Designing a small binder for a bacterial carboxyltransferase domain

This site posed a problem of mixed chemistry: aromatic rings, charged side chains and exposed backbone lay close together, and a binder had to cover the oily parts without stranding the polar ones away from water. The target was a bacterial carboxyltransferase domain-containing protein, and the binder was a minibinder of 94 residues. Every structure and outcome here was computed, and none was measured.

The target sequence: MNHPCQCTPLGDSALLLSFGDQISPKTNQIVHAAAKQLLKAEYAEVIEMVPAYTTLTVYYDPCQILSGTPYEILKEKILNTLQSIKVSETKPGNLIEIPVCYENEWAPDLEQVARHCHLSPEEVINLHTSAIYDVYFLGFAPGFPFLGGMNKKLATPRLDNPRLKIPEGSVGIAGEQTGIYPLSTPGGWQLIGHTPVPLVDFGSDSPTLIKPGDRIRFKTISFEEHQEMGHIYPLDFKMLLGDK

The starting binder: GKIKLVDSKVFIDENGIRLVLELLKYPDTNIYEPDVKVFDENGEQLPMGMPMSAVQLGEDFDTEEEIFEFYSQKIEVIFKRLMAAFEELEKEEQ

The predicted pose of the binder on its target:
Amino acid sequence: MNHPCQCTPLGDSALLLSFGDQISPKTNQIVHAAAKQLLKAEYAEVIEMVPAYTTLTVYYDPCQILSGTPYEILKEKILNTLQSIKVSETKPGNLIEIPVCYENEWAPDLEQVARHCHLSPEEVINLHTSAIYDVYFLGFAPGFPFLGGMNKKLATPRLDNPRLKIPEGSVGIAGEQTGIYPLSTPGGWQLIGHTPVPLVDFGSDSPTLIKPGDRIRFKTISFEEHQEMGHIYPLDFKMLLGDK
Amino acid sequence: GKIKLVDSKVFIDENGIRLVLELLKYPDTNIYEPDVKVFDENGEQLPMGMPMSAVQLGEDFDTEEEIFEFYSQKIEVIFKRLMAAFEELEKEEQ
Repeated sequence: MNHPCQCTPLGDSALLLSFGDQISPKTNQIVHAAAKQLLKAEYAEVIEMVPAYTTLTVYYDPCQILSGTPYEILKEKILNTLQSIKVSETKPGNLIEIPVCYENEWAPDLEQVARHCHLSPEEVINLHTSAIYDVYFLGFAPGFPFLGGMNKKLATPRLDNPRLKIPEGSVGIAGEQTGIYPLSTPGGWQLIGHTPVPLVDFGSDSPTLIKPGDRIRFKTISFEEHQEMGHIYPLDFKMLLGDK
Repeated sequence: GKIKLVDSKVFIDENGIRLVLELLKYPDTNIYEPDVKVFDENGEQLPMGMPMSAVQLGEDFDTEEEIFEFYSQKIEVIFKRLMAAFEELEKEEQ
């Protein structure tokens, strides 16, 4: 192993890989390199992998490991796969602009949020796009950012009646929080916009993935620009209309 | 109808930072959604979070207790990640 790694069990169906006891960009690079390498190995027993700054949690189905102790068998496989992690050189965290359309069917609750906040819709958009948001970590795979830094003037309670289907990429507000829905899901956040940019890039070598330590700023795009970008990554535009 | 609080759990670190999980139920539906709030050591809410996928009772899980346990386990992982992130920010400010 080019980089030391500690593996401990986490309950009966997960294990925790620790790559250091101190938070550093170098350790975090190793975590993400390890996650990528384990993904390429395509273990049938692995359900999900969740990276943090210094750790990688691996959830697995112990019933797919028929001999020995499931944890010890998978641990050996994982440590063998990780014997030669190759860490690409990376730069310090970046400021990333996420395009968001705040118009038409992509922003069904914008006027309600504006009324609640005693602001115009344009003022809501200006406050939302002028803030710089810290990315603390990516959530569960396919990773979506846990964001901090929304202006408190935008705070708006959840909808009284949730939507059954919210398109992935929908940008919402709930309480003092803002975020991007990573998957189509039911939910009650106020929807103020939508991004056509995929937050998850399976099988691509593109460097567009958001990393912990990055910062985000939302950038307004027109309805027409959104349609052009969405042509590359198809989204279900009709879900929001069907709920109204 | 009003959104109902089904259950809640508080995670507290050694420095007094709190993460509060609340499981919410939308009236006249089978839809449950988590609400996660973070408070500093002085009790002030930090404006941070992310949307989490809601679930449907009777489709994804059979009981409210199963739903709450599912989110509690995921939030415990999130809490550990937030504490690590706050330690990094403190280093940069010093």

Each trial was compared with the parent sequence, meaning the best design up to that point. All swaps were made in the binder.

Trial 1. My guess is that E33R, in the binder's third strand, weakened binding. Glu33 had formed a salt bridge with the target's Arg158 and hydrogen bonds to Tyr181 and the Gly188 backbone. The variant docked differently, with Arg33 beside the target's Pro198 and Met229. Reversing the charge presumably turned attraction to Arg158 into repulsion.

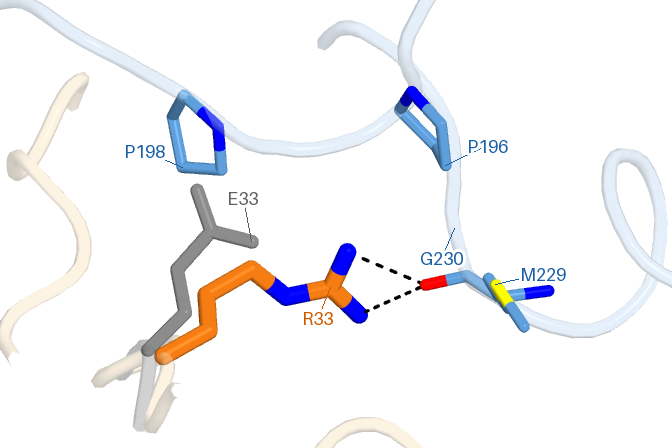
E33R near target Pro198 and Met229, with the old binder laid onto the new pose; in close-ups the old side chain is gray, the new one orange and target residues blue. Dashes in these pictures mark polar contacts in a single prediction; the description keeps to bonds found in a majority of the models.

Trial 2. Carrying G49Q, the binder was predicted to be much weaker than the parent sequence. Gly49, in the loop after the third strand, had made a backbone-to-backbone hydrogen bond with the target's Leu147. The variant found no reliable placement, suggesting that this close approach left little room for a side chain.

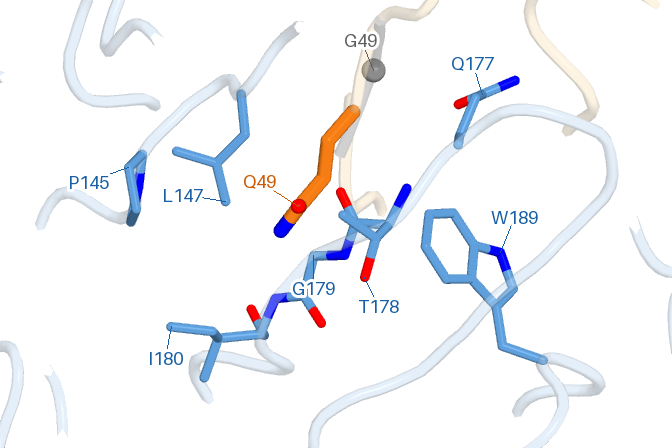
G49Q laid onto the earlier pose, near target Leu147, Gln177 and Trp189.

Trial 3. After D35T/A54D/E88M/K91R, predicted binding deteriorated. On the third strand, Thr35 kept only a hydrogen bond to the target's Arg158, where Asp35 had made a salt bridge. In the loop, Asp54 retained alanine's contacts and added a hydrogen bond to the target's Gly187 backbone. Helix positions 88 and 91 had no lasting contact before or after. The lost charge pair was a plausible cause, but it was not tested alone.

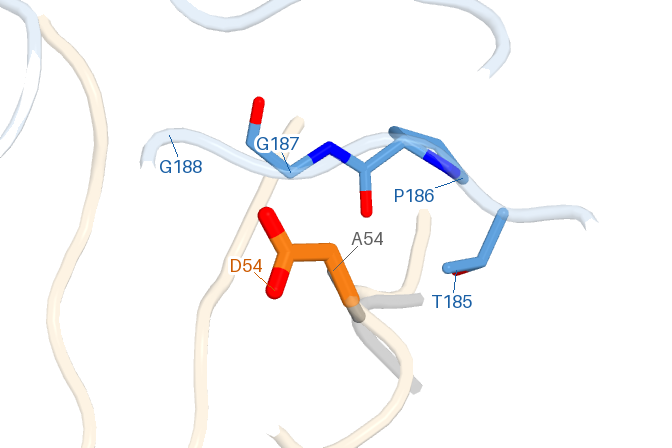
A54D beside target Thr185, Pro186 and Gly187, with the old binder laid onto the new pose.

Trial 4. My guess is that L24S/S53Q/R81I/L82V greatly weakened binding. Leu24, in the second strand, had rested against the target's Arg158, and loop residue Ser53 had grazed Thr185. From the helix, Arg81 had reached the target's Phe137 and Leu138 backbone, while Leu82 had covered Tyr136 and Phe146. No convincing complex emerged. Shortening three contacting side chains may have removed too much packing, though no single swap could be blamed.

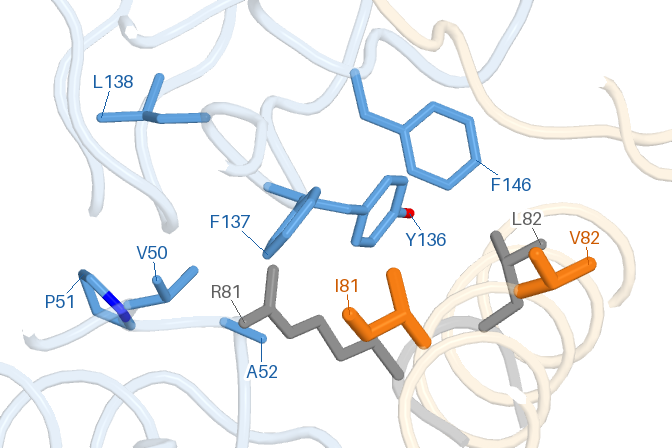
R81I and L82V with target Tyr136, Phe137, Leu138 and Phe146.

Trial 5. Carrying L89K, the binder was predicted to be stronger than the parent sequence. Leu89, near the end of the helix, had leaned on the target's Tyr136. Lysine kept that contact and added a salt bridge to Asp134, its hydrocarbon stem apparently standing in for leucine while its charged tip found a partner. This variant became the parent sequence.

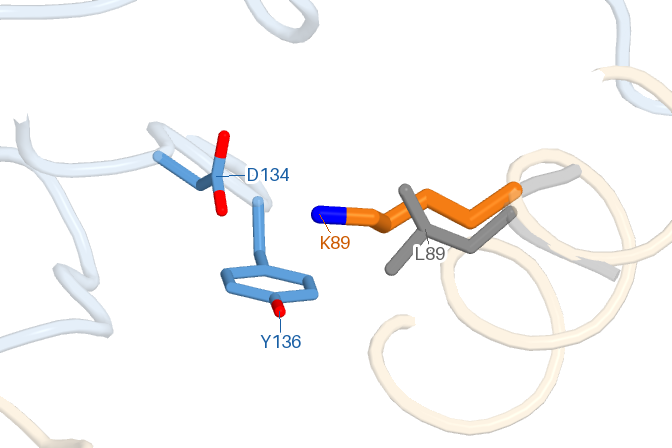
L89K with target Asp134 and Tyr136.

Trial 6. After M50W, modelled binding deteriorated sharply. Loop residue Met50 had nestled among the target's Gly139, Phe144, Pro145 and Phe146, whereas tryptophan touched only Phe146. The binder's Leu82 and Lys89 also lost aromatic contacts. The broad, rigid ring probably could not enter the space that a flexible chain had filled.

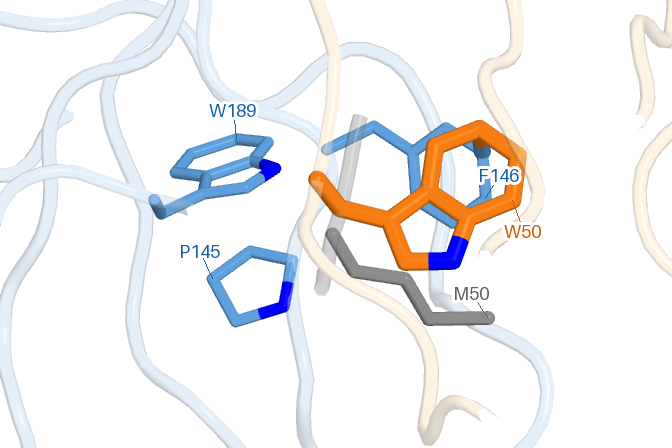
M50W near target Pro145, Phe146 and Trp189, with the old binder laid onto the new pose.

Trial 7. My guess is that Y26V/I31N/E33F/K89M weakened binding severely. Tyr26, in a loop, and Ile31, on the third strand, had both packed against the target's Pro162. Glu33 and Lys89 had held salt bridges to its Arg158 and Asp134. With both charges gone and the cover over Pro162 smaller and more polar, no dependable pose was found. The individual costs could not be separated.

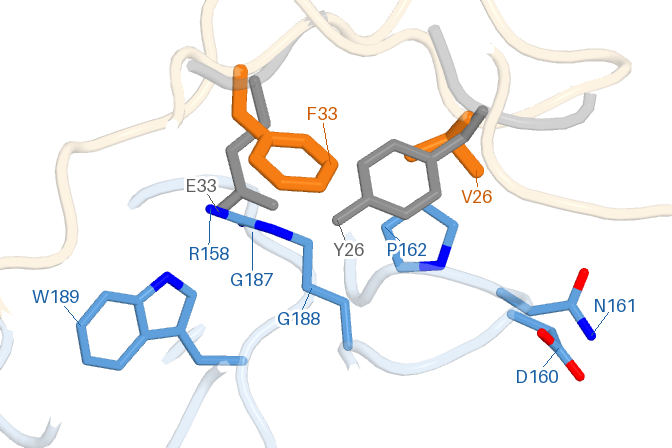
E33F and Y26V laid onto the earlier pose, near target Arg158, Pro162 and Gly188.

Trial 8. Carrying M50L, the binder was predicted to be far weaker than the parent sequence. Leucine kept contact with the target's Gly139 and Phe146 but lost Phe144 and Pro145, and the binder shifted. Taken with the tryptophan result, this suggested that hydrophobicity was insufficient here, and that methionine's slender, unbranched shape mattered.

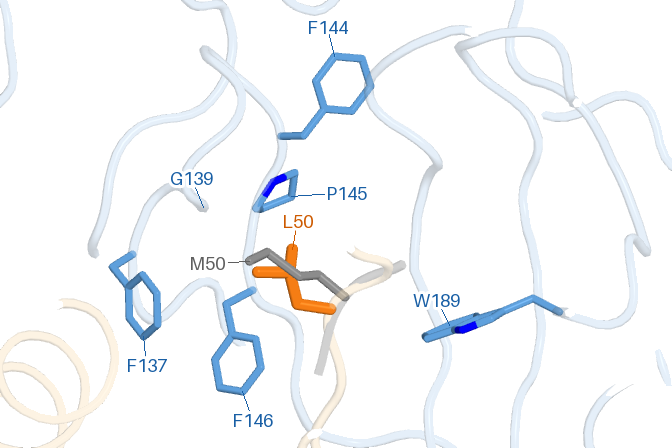
M50L among target Gly139, Phe144, Pro145 and Phe146.

Trial 9. After M52L, predicted binding remained comparable. Met52, in the same loop, had only brushed the target's Tyr181, and leucine made no persistent contact. The same exchange that was costly at position 50 seemed harmless where there was little to lose. The parent sequence kept its methionine.

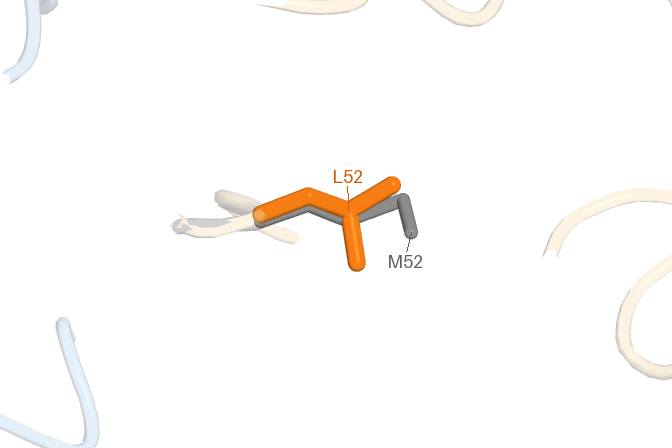
M52L, with no target residue close enough to draw.

Trial 10. My guess is that E88P weakened binding. Neither residue held a contact with the target, yet the pose moved, and the binder's Arg81, Leu82 and Ala85 lost their packing against Phe137, Phe146 and Tyr136, respectively. Proline lacks the amide hydrogen that a helix relies on, so it probably disturbed the helix presenting those residues.

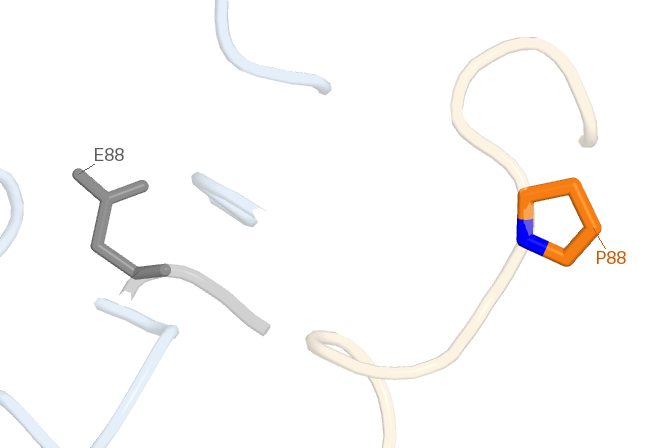
E88P, with the old binder laid onto the new pose and no target residue close enough to draw.

Trial 11. Carrying Y26H/G49Y/M50Q/A84F, the binder was predicted to be much weaker than the parent sequence. His26 stayed on the target's Pro162 but traded Gly188 for the Asp160 backbone. Tyr49 met the target's Gln177 and Trp189, giving up the backbone bond to Leu147, and Gln50 lost Gly139 and Pro145. Helix position 84 stayed out of contact, and the pose shifted. The result agreed with the earlier sensitivity of positions 49 and 50, without isolating either.

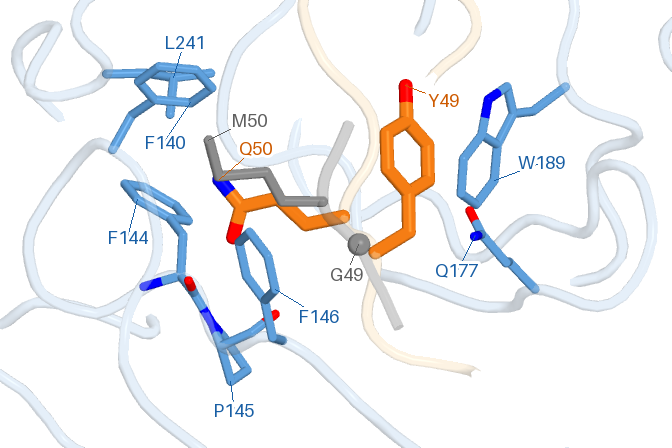
M50Q and G49Y near target Phe144, Phe146, Gln177 and Trp189, with the old binder laid onto the new pose.

Trial 12. After S53P, modelled binding improved. Serine had touched only the target's Thr185, while proline also packed against Phe140, Phe144 and Phe237. The binder's Met52 and Phe70 reached Phe140 too, although a few contacts elsewhere lapsed. Proline's nonpolar ring likely suited this aromatic cluster and may have stiffened the loop. The swap joined L89K in the parent sequence.

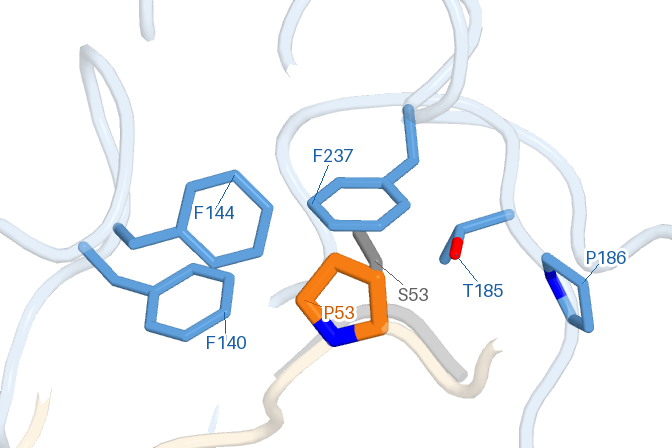
S53P with target Phe140, Phe144, Thr185 and Phe237.

Trial 13. My guess is that Y26Q/P47H/A54Y/Q56L, all in loops, greatly weakened binding. His47 kept the backbone bond to the target's Gly149 and added contacts with Lys152 and Glu176. However, Gln26 lost the target's Asp160, Tyr54 lost a backbone bond to Pro186, and Leu56 could not maintain glutamine's hydrogen bond to Lys238. The binder's Pro34 also lost its backbone bond to Arg158. These losses may together have outweighed the gains.

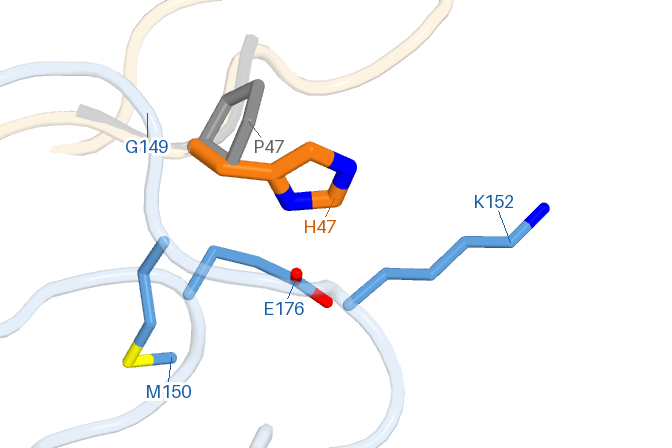
P47H with target Gly149, Lys152 and Glu176.

Trial 14. Carrying N15K/I31M/I78M/R81K, the binder was predicted to be stronger than the parent sequence. On the third strand, Met31 added the target's Pro186 to isoleucine's contacts with Pro162 and Leu164. In the helix, Met78 stayed on the target's Phe137 and Phe140, and Lys81 kept Phe137 while restoring a hydrogen bond to the Leu138 backbone. Loop position 15 remained out of contact, and the binder's Asp60 gained a salt bridge to Lys238. Flexible side chains may have settled in better, but the credit belonged to the set, and all four were carried forward.

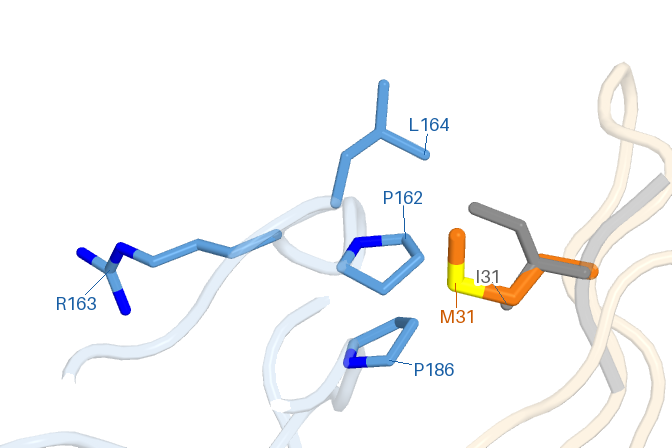
I31M with target Pro162, Leu164 and Pro186.

Trial 15. After D28N, predicted binding was about the same. Neither side chain at this loop position engaged the target steadily, so removing the charge apparently cost little. The swap was not kept.

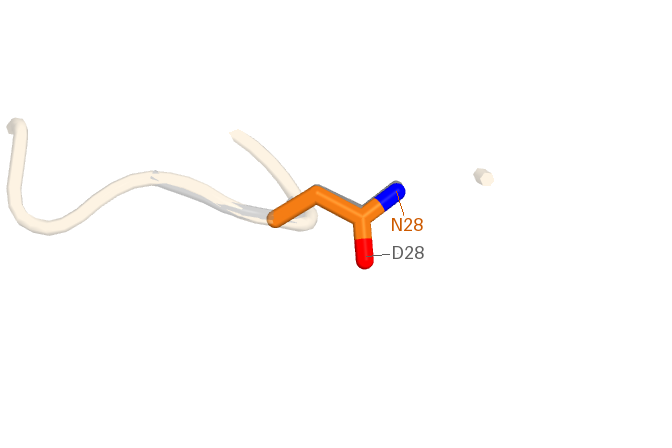
D28N, with the old binder laid onto the new pose and no target residue close enough to draw.

The best design was therefore that of trial 14, combining N15K/I31M/S53P/I78M/R81K/L89K. Its interface was modelled with confidence, and it was predicted to bind far better than the starting design.

Its sequence: GKIKLVDSKVFIDEKGIRLVLELLKYPDTNMYEPDVKVFDENGEQLPMGMPMPAVQLGEDFDTEEEIFEFYSQKIEVMFKKLMAAFEEKEKEEQ

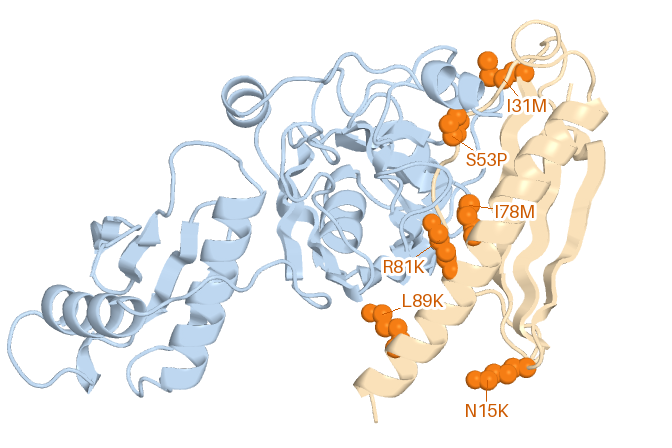
The final complex, with the target pale blue, the binder pale orange and the side chains that differ from the start as orange spheres.

The predictions favored a binder built around a closely fitted loop: glycine at 49 to approach the target's Leu147 backbone, methionine at 50 among Phe144, Pro145 and Phe146, and proline at 53 against Phe140, Phe144 and Phe237. They also favored complementary charges on either side, with Glu33, and less certainly Asp35, facing the target's Arg158, and Lys89 facing Asp134. With support only from grouped swaps, the binder's Tyr26 and Met31 covered the target's Pro162, while Met78, Lys81 and Leu82 laid their hydrocarbon portions along the aromatic surface around Phe137.

The predictions disfavored a side chain at 49, a branched or bulky replacement at 50, a positive charge at 33 and a proline within the helix at 88. Conservative swaps at 28 and 52 made little difference. At the heart of this site, the modelled preference was for side chains of the proper shape, and extra hydrophobic bulk did not make up for a poor fit.